# Mutating a minibinder against an Actinomycetota CoA-binding protein

The target, a CoA-binding protein from Actinomycetota or possibly one domain of it, had the sequence: MEFHDPEVIKSILTHYRSWAIVGASASQSRPSHGVMRFLDSLGYQVIPINPNGNEVLGKKCFPSLTAASSEYDIEVVDVFRKPSEVEAIALEAIAIGARAIWFQLGVVNTSAANTAKNGGLQVVMDTCPLIEIPKLGLSFDSWDKSSVQDKLRSTEEF

The starting design, an 84-residue minibinder, had the sequence: NRREREREEAIREVREMFRNFYEFLKRRRDRFSREEIRPLMFAAFNSAVNYIRYKLPDFSDEEYDELEEEAREELKEILRNLVQ

This is the structural model for those sequences.
């Protein structure tokens, strides 16, 4: 299965803490809500992205990746959108300088995944941290929720 | 038949996902209280329901409803253990 390499999955989950959640929802019945809750509980910094949202899990919701990137150094773009919608998201992830893009369960678009990879991102597709973290037996004992706040975007001289 | 085997495989994967996730959370009770585990297991359920639809794209709505109900019964079994 393309873009499902266990080493890439492990690398993303262990090297990056700042995750923008595209398709974030305040509704507990949506998969994005539960995944945000899990990542937040482990000490990841979760940044909800939804054009129509105000707040999710007590966190300010941003209308776009670009808007969020002005305040946060976004490392992972985690995508909960229809496969037909994700090419534009991959292009935006590249543009903001993200390090990885993760297309969630059922979000399968090989063209978008290749676009992201060719733009220099690590890519995972059609899986979920809820599955992979337990499978890999990852430990987060050394992670501290307060240290995640230090991923705020630094001032750049460009 | 093939359809029945696909159905059985999907529910087996859901059961494994729930068990692995629950065991992960339970082993870290210093980090995950009972209050936190319950909504997290519902998160796993919602992800499983979504995954079933993508794994089995040619199933009918009635077949998806049946699989969703089976997944819900798996979740209920795990949550019964949490109350203890």
């Amino acid at each position: 299965m393309e873009f499902h390499d266990p080493e890439v999955i492990k690398s993303i989950l262990t090297h990056y803490r700042s995750w923008a959640i595209v398709g974030a929802s305040a509704s507990q019945s949506r998969p994005s809500h539960g995944v945000m809750r899990f990542l937040d509980s482990l000490g990841y910094q979760v940044i909800p992205i939804n054009p129509n949202g105000n707040e999710v899990l007590g966190k300010k919701c941003f209308p776009s990746l670009t808007a969020a990137s002005s305040e946060y150094d976004i490392e992972v773009v985690d995508v909960f959108r229809k496969p037909s919608e994700v090419e534009a998201i991959a292009l935006e992830a590249i543009a903001i300088g993200a390090r990885a893009i993760w297309f969630q369960l059922g979000v399968v678009n090989t063209s978008a995944a290749n676009t992201a990879k060719n733009g220099g991102l690590q890519v995972v597709m059609d899986t979920c941290p809820l599955i992979e973290i337990p499978k890999l037996g990852l430990s987060f004992d050394s992670w501290d929720k307060s240290s995640v706040q230090d991923k705020l975007r630094s001032t750049e001289e460009f | 038949n093939r359809r029945e085997r696909e159905r059985e495989e999907a529910i087996r994967e859901v059961r494994e996902m729930f068990r692995n996730f629950y065991e992960f959370l339970k082993r870290r009770r210093d980090r995950f209280s009972r209050e936190e585990i319950r909504p997290l297991m519902f998160a796993a359920f919602n992800s499983a329901v979504n995954y079933i639809r993508y794994k089995l794209p040619d199933f009918s709505d009635e077949e998806y409803d049946e699989l969703e109900e089976e997944a819900r019964e798996e979740l209920k079994e795990i949550l019964r253990n949490l109350v203890q």

The site on the target included a helical stretch from Pro31 to Leu42, another from Leu130 to Pro134, and loops carrying Gln28, Leu105, Leu138 and Phe140. The binder faced it with helix 1, helix 2 and the loop between them. Every structure and outcome here was computed, and none comes from a binding measurement. Each variant was made from the running best, initially the starting design, and compared with it.

## The binding face of the two helices

The first variant, N50M, was predicted to be harmless, ranking about level with the starting design, which remained the running best. In helix 2 of the binder, Asn50 had rested against target Pro31 and formed a hydrogen bond to the backbone of target Leu105. Methionine, lacking the amide group, lost that bond and only brushed Pro31. The bond therefore seemed to contribute little overall, perhaps because an amide at an interface must give up good hydrogen bonds to water.

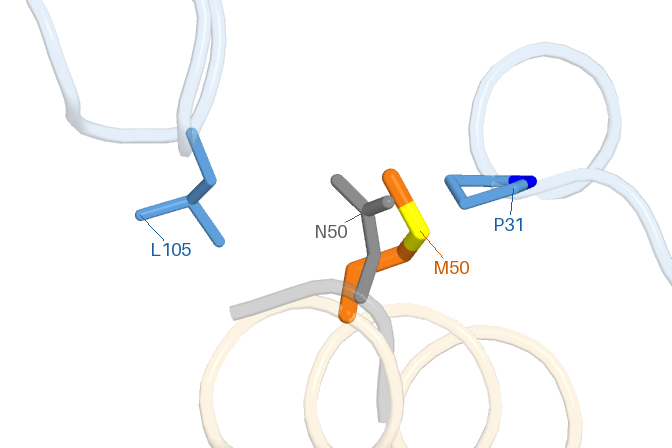
N50M beside target Pro31 and Leu105, with the old side chain in gray, the new one in orange and the target's residues in blue. These views use one predicted model apiece and draw its polar contacts as dashes; the text follows the consensus of the predictions, so the two can differ.

With N20W, predicted affinity fell sharply, and the mutation was discarded. Asn20, in helix 1 of the binder, had only grazed target Pro134. Tryptophan reached target Phe38, Leu42, Ile133, Pro134 and Phe140 and hydrogen-bonded to the backbone of Leu138. However, the binder shifted: its Phe24 lost target Phe38 and Ile133, and its Met17 lost target Ile131. The indole apparently competed for space that Phe24 already filled, and new contacts along helix 2 did not compensate.

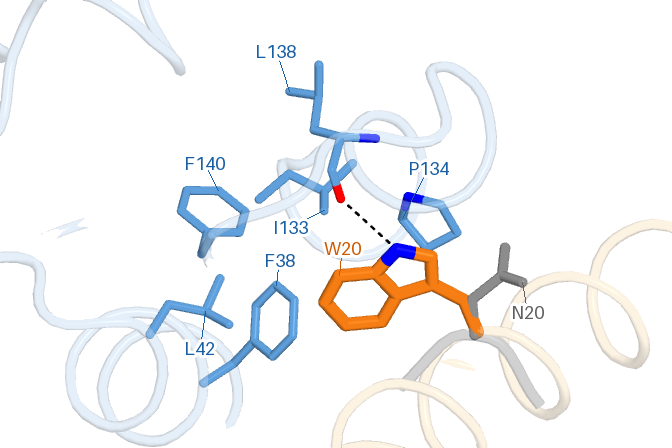
N20W with target Phe38, Leu42, Ile133, Pro134, Leu138 and Phe140, the old binder superimposed on the new pose.

The L40I variant ranked far lower than the running best and was dropped. Binder Leu40, early in helix 2, had lain against target Arg37 and Phe38, whereas isoleucine kept only Phe38. Farther along the helix, Asn46 lost target Ser29 and Tyr51 lost target Leu105, although new contacts formed with target Pro134 and Gln28. Leucine and isoleucine are isomers, but isoleucine branches closer to the backbone, which suggested that shape mattered here as well as hydrophobicity.

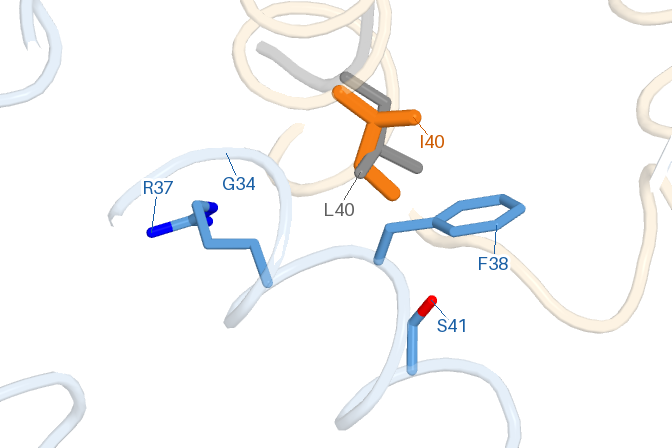
L40I beside target Gly34, Arg37, Phe38 and Ser41.

S47V was predicted to boost binding greatly, and this variant became the running best. Ser47, in helix 2 of the binder, had sat loosely among target Pro31, Val35, Leu105 and Leu130, all nonpolar residues and poor partners for a hydroxyl. Valine settled against Pro31, and binder Ala44 came into contact with target Leu130. The likely explanation was that a compact hydrocarbon side chain filled this space better and avoided burying an unpaired polar group.

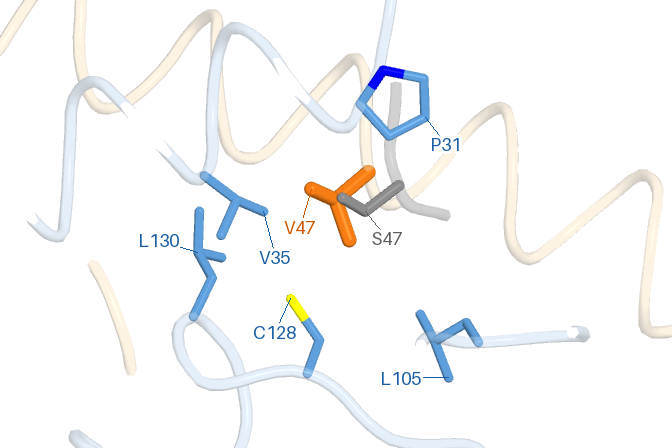
S47V among target Pro31, Val35, Leu105, Cys128 and Leu130.

## Helix 1 and the surface around target Phe38

In the design now carrying Val47, N20W was predicted to be very harmful and was not kept. Where the asparagine had hardly met target Pro134, tryptophan again spread from target Phe38 to Phe140 and bonded to the Leu138 backbone. The pose moved, and binder Phe24 was parted from target Phe38, Ile133 and Pro134. Even a new salt bridge between binder Arg27 and target Asp141 did not appear to offset that displacement.

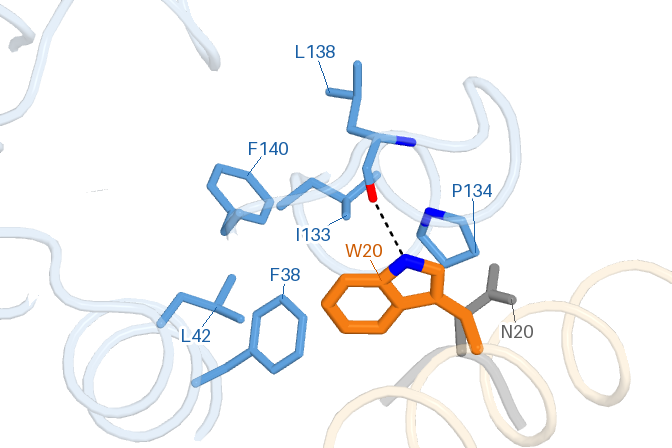
N20W with target Phe38, Leu42, Ile133, Pro134, Leu138 and Phe140, the earlier binder overlaid on the variant's pose.

F24M ranked far below the running best and was rejected. In helix 1 of the binder, Phe24 had nestled among target Phe38, Leu42, Ile133 and Pro134. With methionine, the binder could not be placed reliably, so no new contacts could be described. A flexible chain was plausibly a poor substitute for a broad, rigid, nonpolar ring in this hydrophobic pocket.

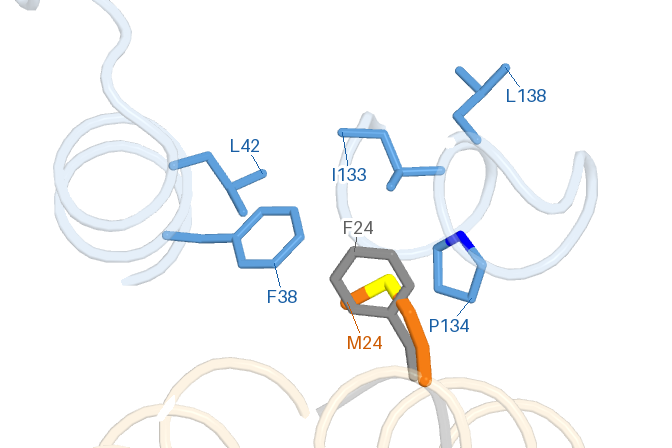
F24M near target Phe38, Leu42, Ile133, Pro134 and Leu138.

Predicted affinity also dropped steeply with F24I, leaving the running best unchanged. The mutation removed the same ring from between target Phe38 and Pro134, and the position of the binder again became uncertain. Isoleucine is strongly hydrophobic but shorter than phenylalanine and not flat, so nonpolar character alone did not seem sufficient.

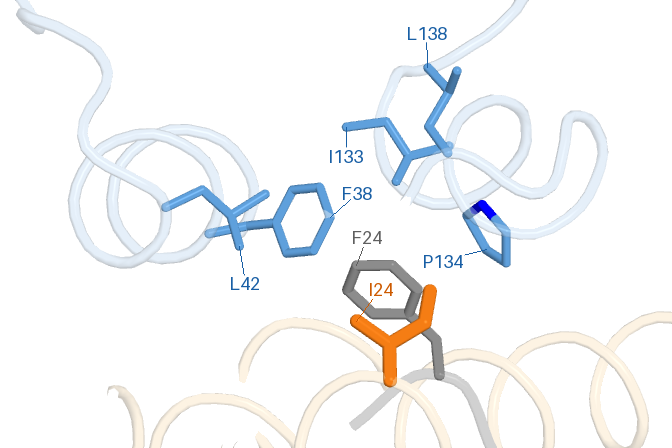
F24I near target Phe38, Leu42, Ile133, Pro134 and Leu138.

## The early turns of helix 2

L40N was predicted to diminish binding and was set aside. Asparagine lost the contact that binder Leu40 had made with target Arg37 and kept only a faint touch on Phe38. Binder Phe32 gained contact with Phe38, while Ala44 lost target Leu130. Asparagine branches at the same atom as leucine, but its polar amide was probably a poor match for an aromatic ring and the hydrocarbon stem of an arginine.

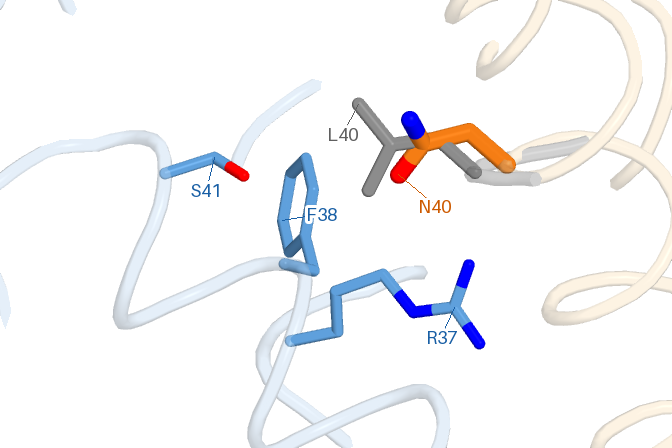
L40N beside target Arg37, Phe38 and Ser41.

The A44K variant ranked much lower, so alanine stayed. The methyl group of binder Ala44 had sat against target Leu130. Lysine instead formed a hydrogen bond to the backbone of that residue, and binder Val47 gained contacts with target Leu130 and Ile131. These gains did not account for the result. A reasonable inference was that fitting a long, charged side chain into close, nonpolar surroundings cost more than the bond returned.

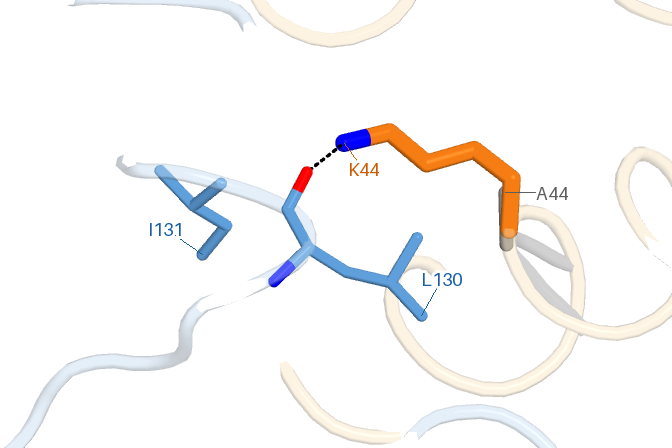
A44K beside target Leu130 and Ile131.

A large fall in predicted affinity followed L40A, which was also discarded. Unlike leucine, which had spanned target Arg37 and Phe38, alanine held no lasting contact with the target. Binder Pro39 lost target Arg37 and Ala44 lost target Leu130, although Phe32 again met target Phe38. Isoleucine, asparagine and alanine had each given up Arg37, consistent with a need for leucine's combination of reach, shape and nonpolar surface. The contacts did not show why asparagine had cost less than alanine.

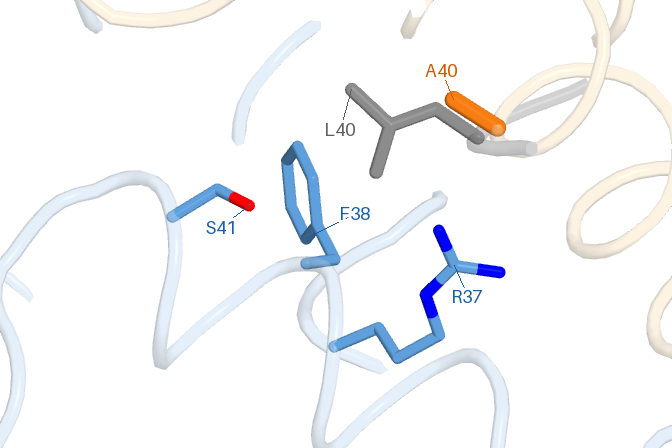
L40A beside target Arg37, Phe38 and Ser41.

A43D left the ranking essentially unchanged and was not carried forward. Binder Ala43 had faced target Gly34. Aspartate preserved that contact and added a salt bridge to target Arg37, but binder Pro39 lost Arg37 and Ala44 lost target Leu130. The charge pair may simply have balanced the lost packing, since salt bridges near solvent often yield little net energy.

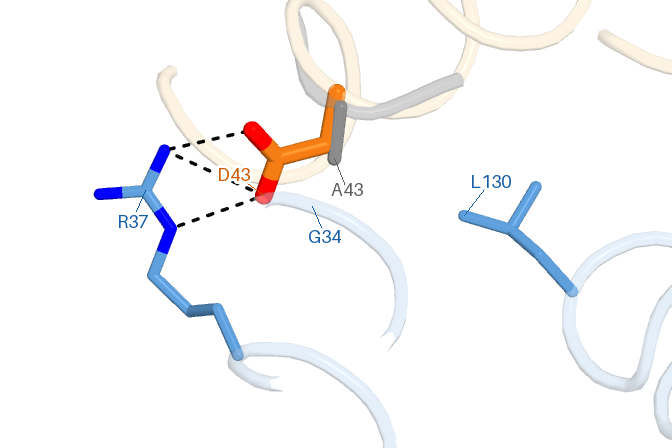
A43D with target Gly34, Arg37 and Leu130.

## Across the hydrophobic face and its rim

F24H was predicted to be strongly harmful, and phenylalanine was retained. Histidine placed a smaller, polar ring at the binder position that had contacted target Phe38, Leu42, Ile133 and Pro134, and no dependable arrangement of the complex emerged. Taken with methionine and isoleucine, this suggested that the pocket favored a side chain that was at once large, flat and nonpolar.

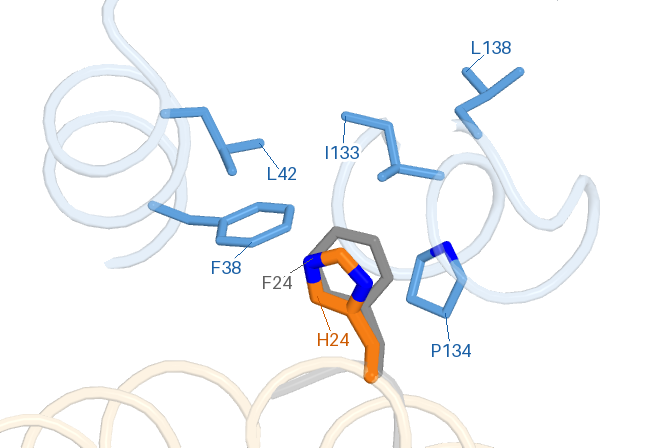
F24H near target Phe38, Leu42, Ile133, Pro134 and Leu138, with the variant superimposed on the earlier design's pose.

The A43G variant ranked higher and became the running best, now carrying both Gly43 and Val47. Alanine had pressed against target Gly34, whereas glycine made only light contact with Gly34 and Leu130. Elsewhere, binder Met17 reached target Leu130, and binder Arg28 formed a hydrogen bond to the backbone of target Leu138. Glycine usually destabilizes a helix, but here removing the methyl group may have let the binder seat itself more favorably. Simple crowding was an incomplete explanation, because the larger aspartate had been tolerated, perhaps with help from its salt bridge.

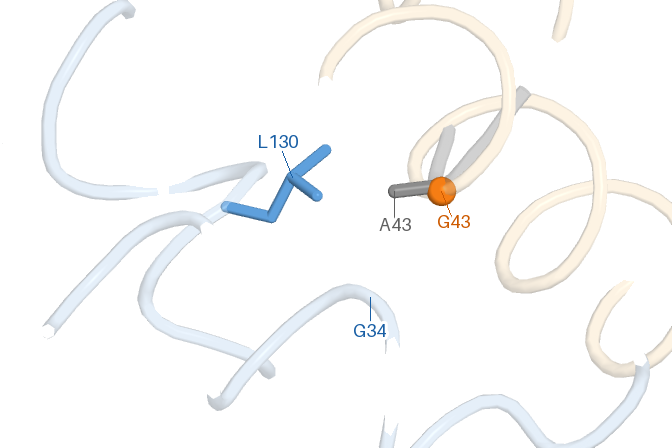
A43G beside target Gly34 and Leu130.

Introduced into this running best, N20W sharply lowered predicted affinity and was rejected. Tryptophan replaced the asparagine's slight touch on target Pro134 with the same extensive packing and Leu138 backbone bond as before. The binder shifted, its Phe24 losing target Phe38 and Ile133 and its Met17 losing target Ile131, while the salt bridge from binder Arg27 to target Asp141 returned. In every background, the tryptophan seemed to gain its contacts at the expense of Phe24.

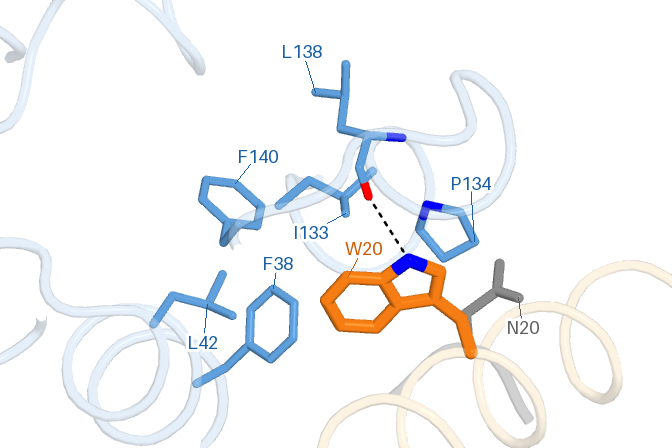
N20W with target Phe38, Leu42, Ile133, Pro134, Leu138 and Phe140, the previous binder aligned to the new pose.

F21M was predicted to be harmless but brought no advantage, so the running best stood. In helix 1 of the binder, Phe21 had contacted target Phe38 and Leu130. Methionine kept both and also reached Pro134. Nearby, binder Met17 and Ala44 lost target Leu130, while Val47 gained it and Asn20 gained target Pro134. Unlike position 24, this position apparently needed no aromatic ring, provided that a sizeable nonpolar side chain covered the same surface.

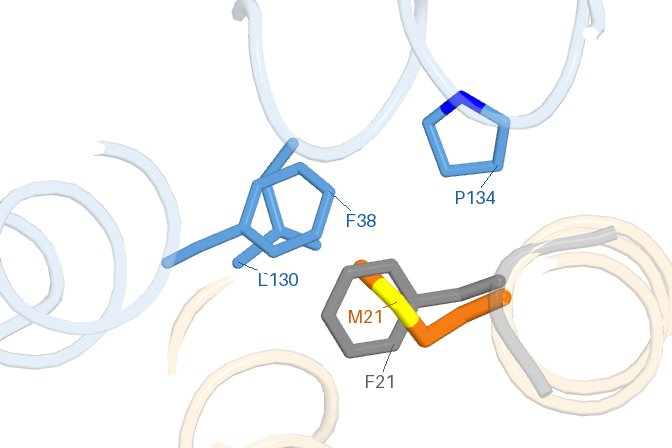
F21M with target Phe38, Leu130 and Pro134.

With N50M, the design ranked about the same as the running best, and the mutation was not adopted. In this background, binder Asn50 had lain against target Pro31 without the earlier hydrogen bond. Methionine contacted both Pro31 and Leu105. Binder Val47 exchanged target Pro31 for Cys128 and Ile131, while Met17 lost target Leu130 and Phe32 lost target Leu42. Packing seemed to have been redistributed without a net gain.

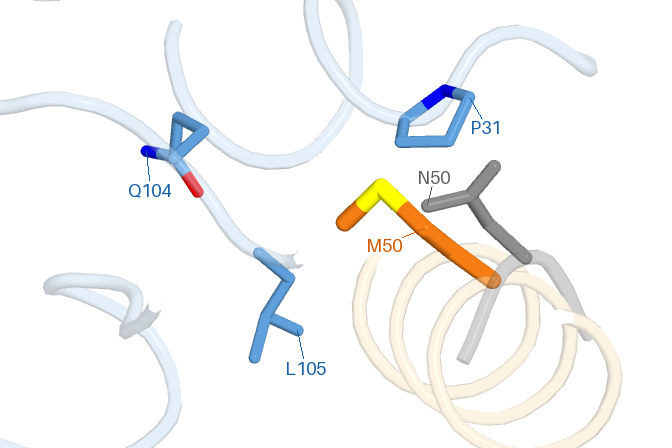
N50M beside target Pro31, Gln104 and Leu105.

## What the target wants from a binder

The best design overall was A43G/S47V, which ranked far higher than the starting design and had a confidently predicted interface. Its sequence was: NRREREREEAIREVREMFRNFYEFLKRRRDRFSREEIRPLMFGAFNVAVNYIRYKLPDFSDEEYDELEEEAREELKEILRNLVQ

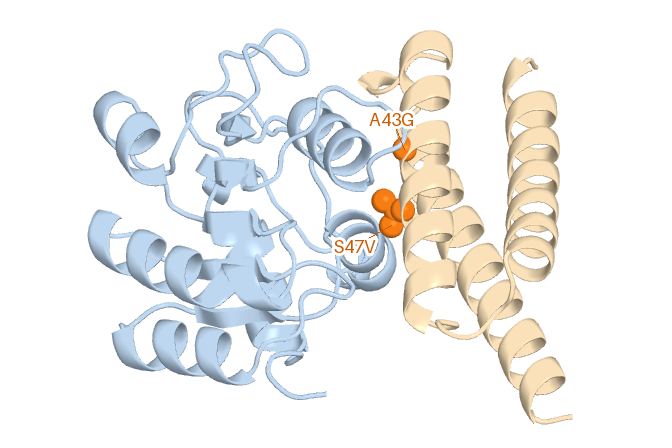
The whole final complex, with the target in pale blue, the binder in pale orange and the side chains that differ from the start as orange spheres.

The predictions favored a closely fitted hydrophobic face. On the binder, they favored phenylalanine at position 24, in the pocket of target Phe38, Leu42, Ile133, Pro134 and Phe140, and leucine at position 40, across target Arg37, Phe38 and Ser41. Valine at position 47, against target Pro31, gave the largest predicted gain. Small residues suited the stretch between them, with glycine at position 43 opposite target Gly34 and alanine at position 44 against target Leu130. Position 21 accepted phenylalanine or methionine, and position 50 accepted asparagine or methionine.

Around this core, binder Arg28, Arg31 and Asn46 hydrogen-bonded to the target backbone, and binder Tyr54 to target Asp126. These positions were never mutated, so their importance remained untested.

The predictions argued against replacing binder Phe24 or Leu40 with merely similar residues, placing lysine at position 44, or crowding Phe24 with tryptophan at position 20. They favored preserving the existing nonpolar fit over adding a hydrogen bond or salt bridge that disturbed it.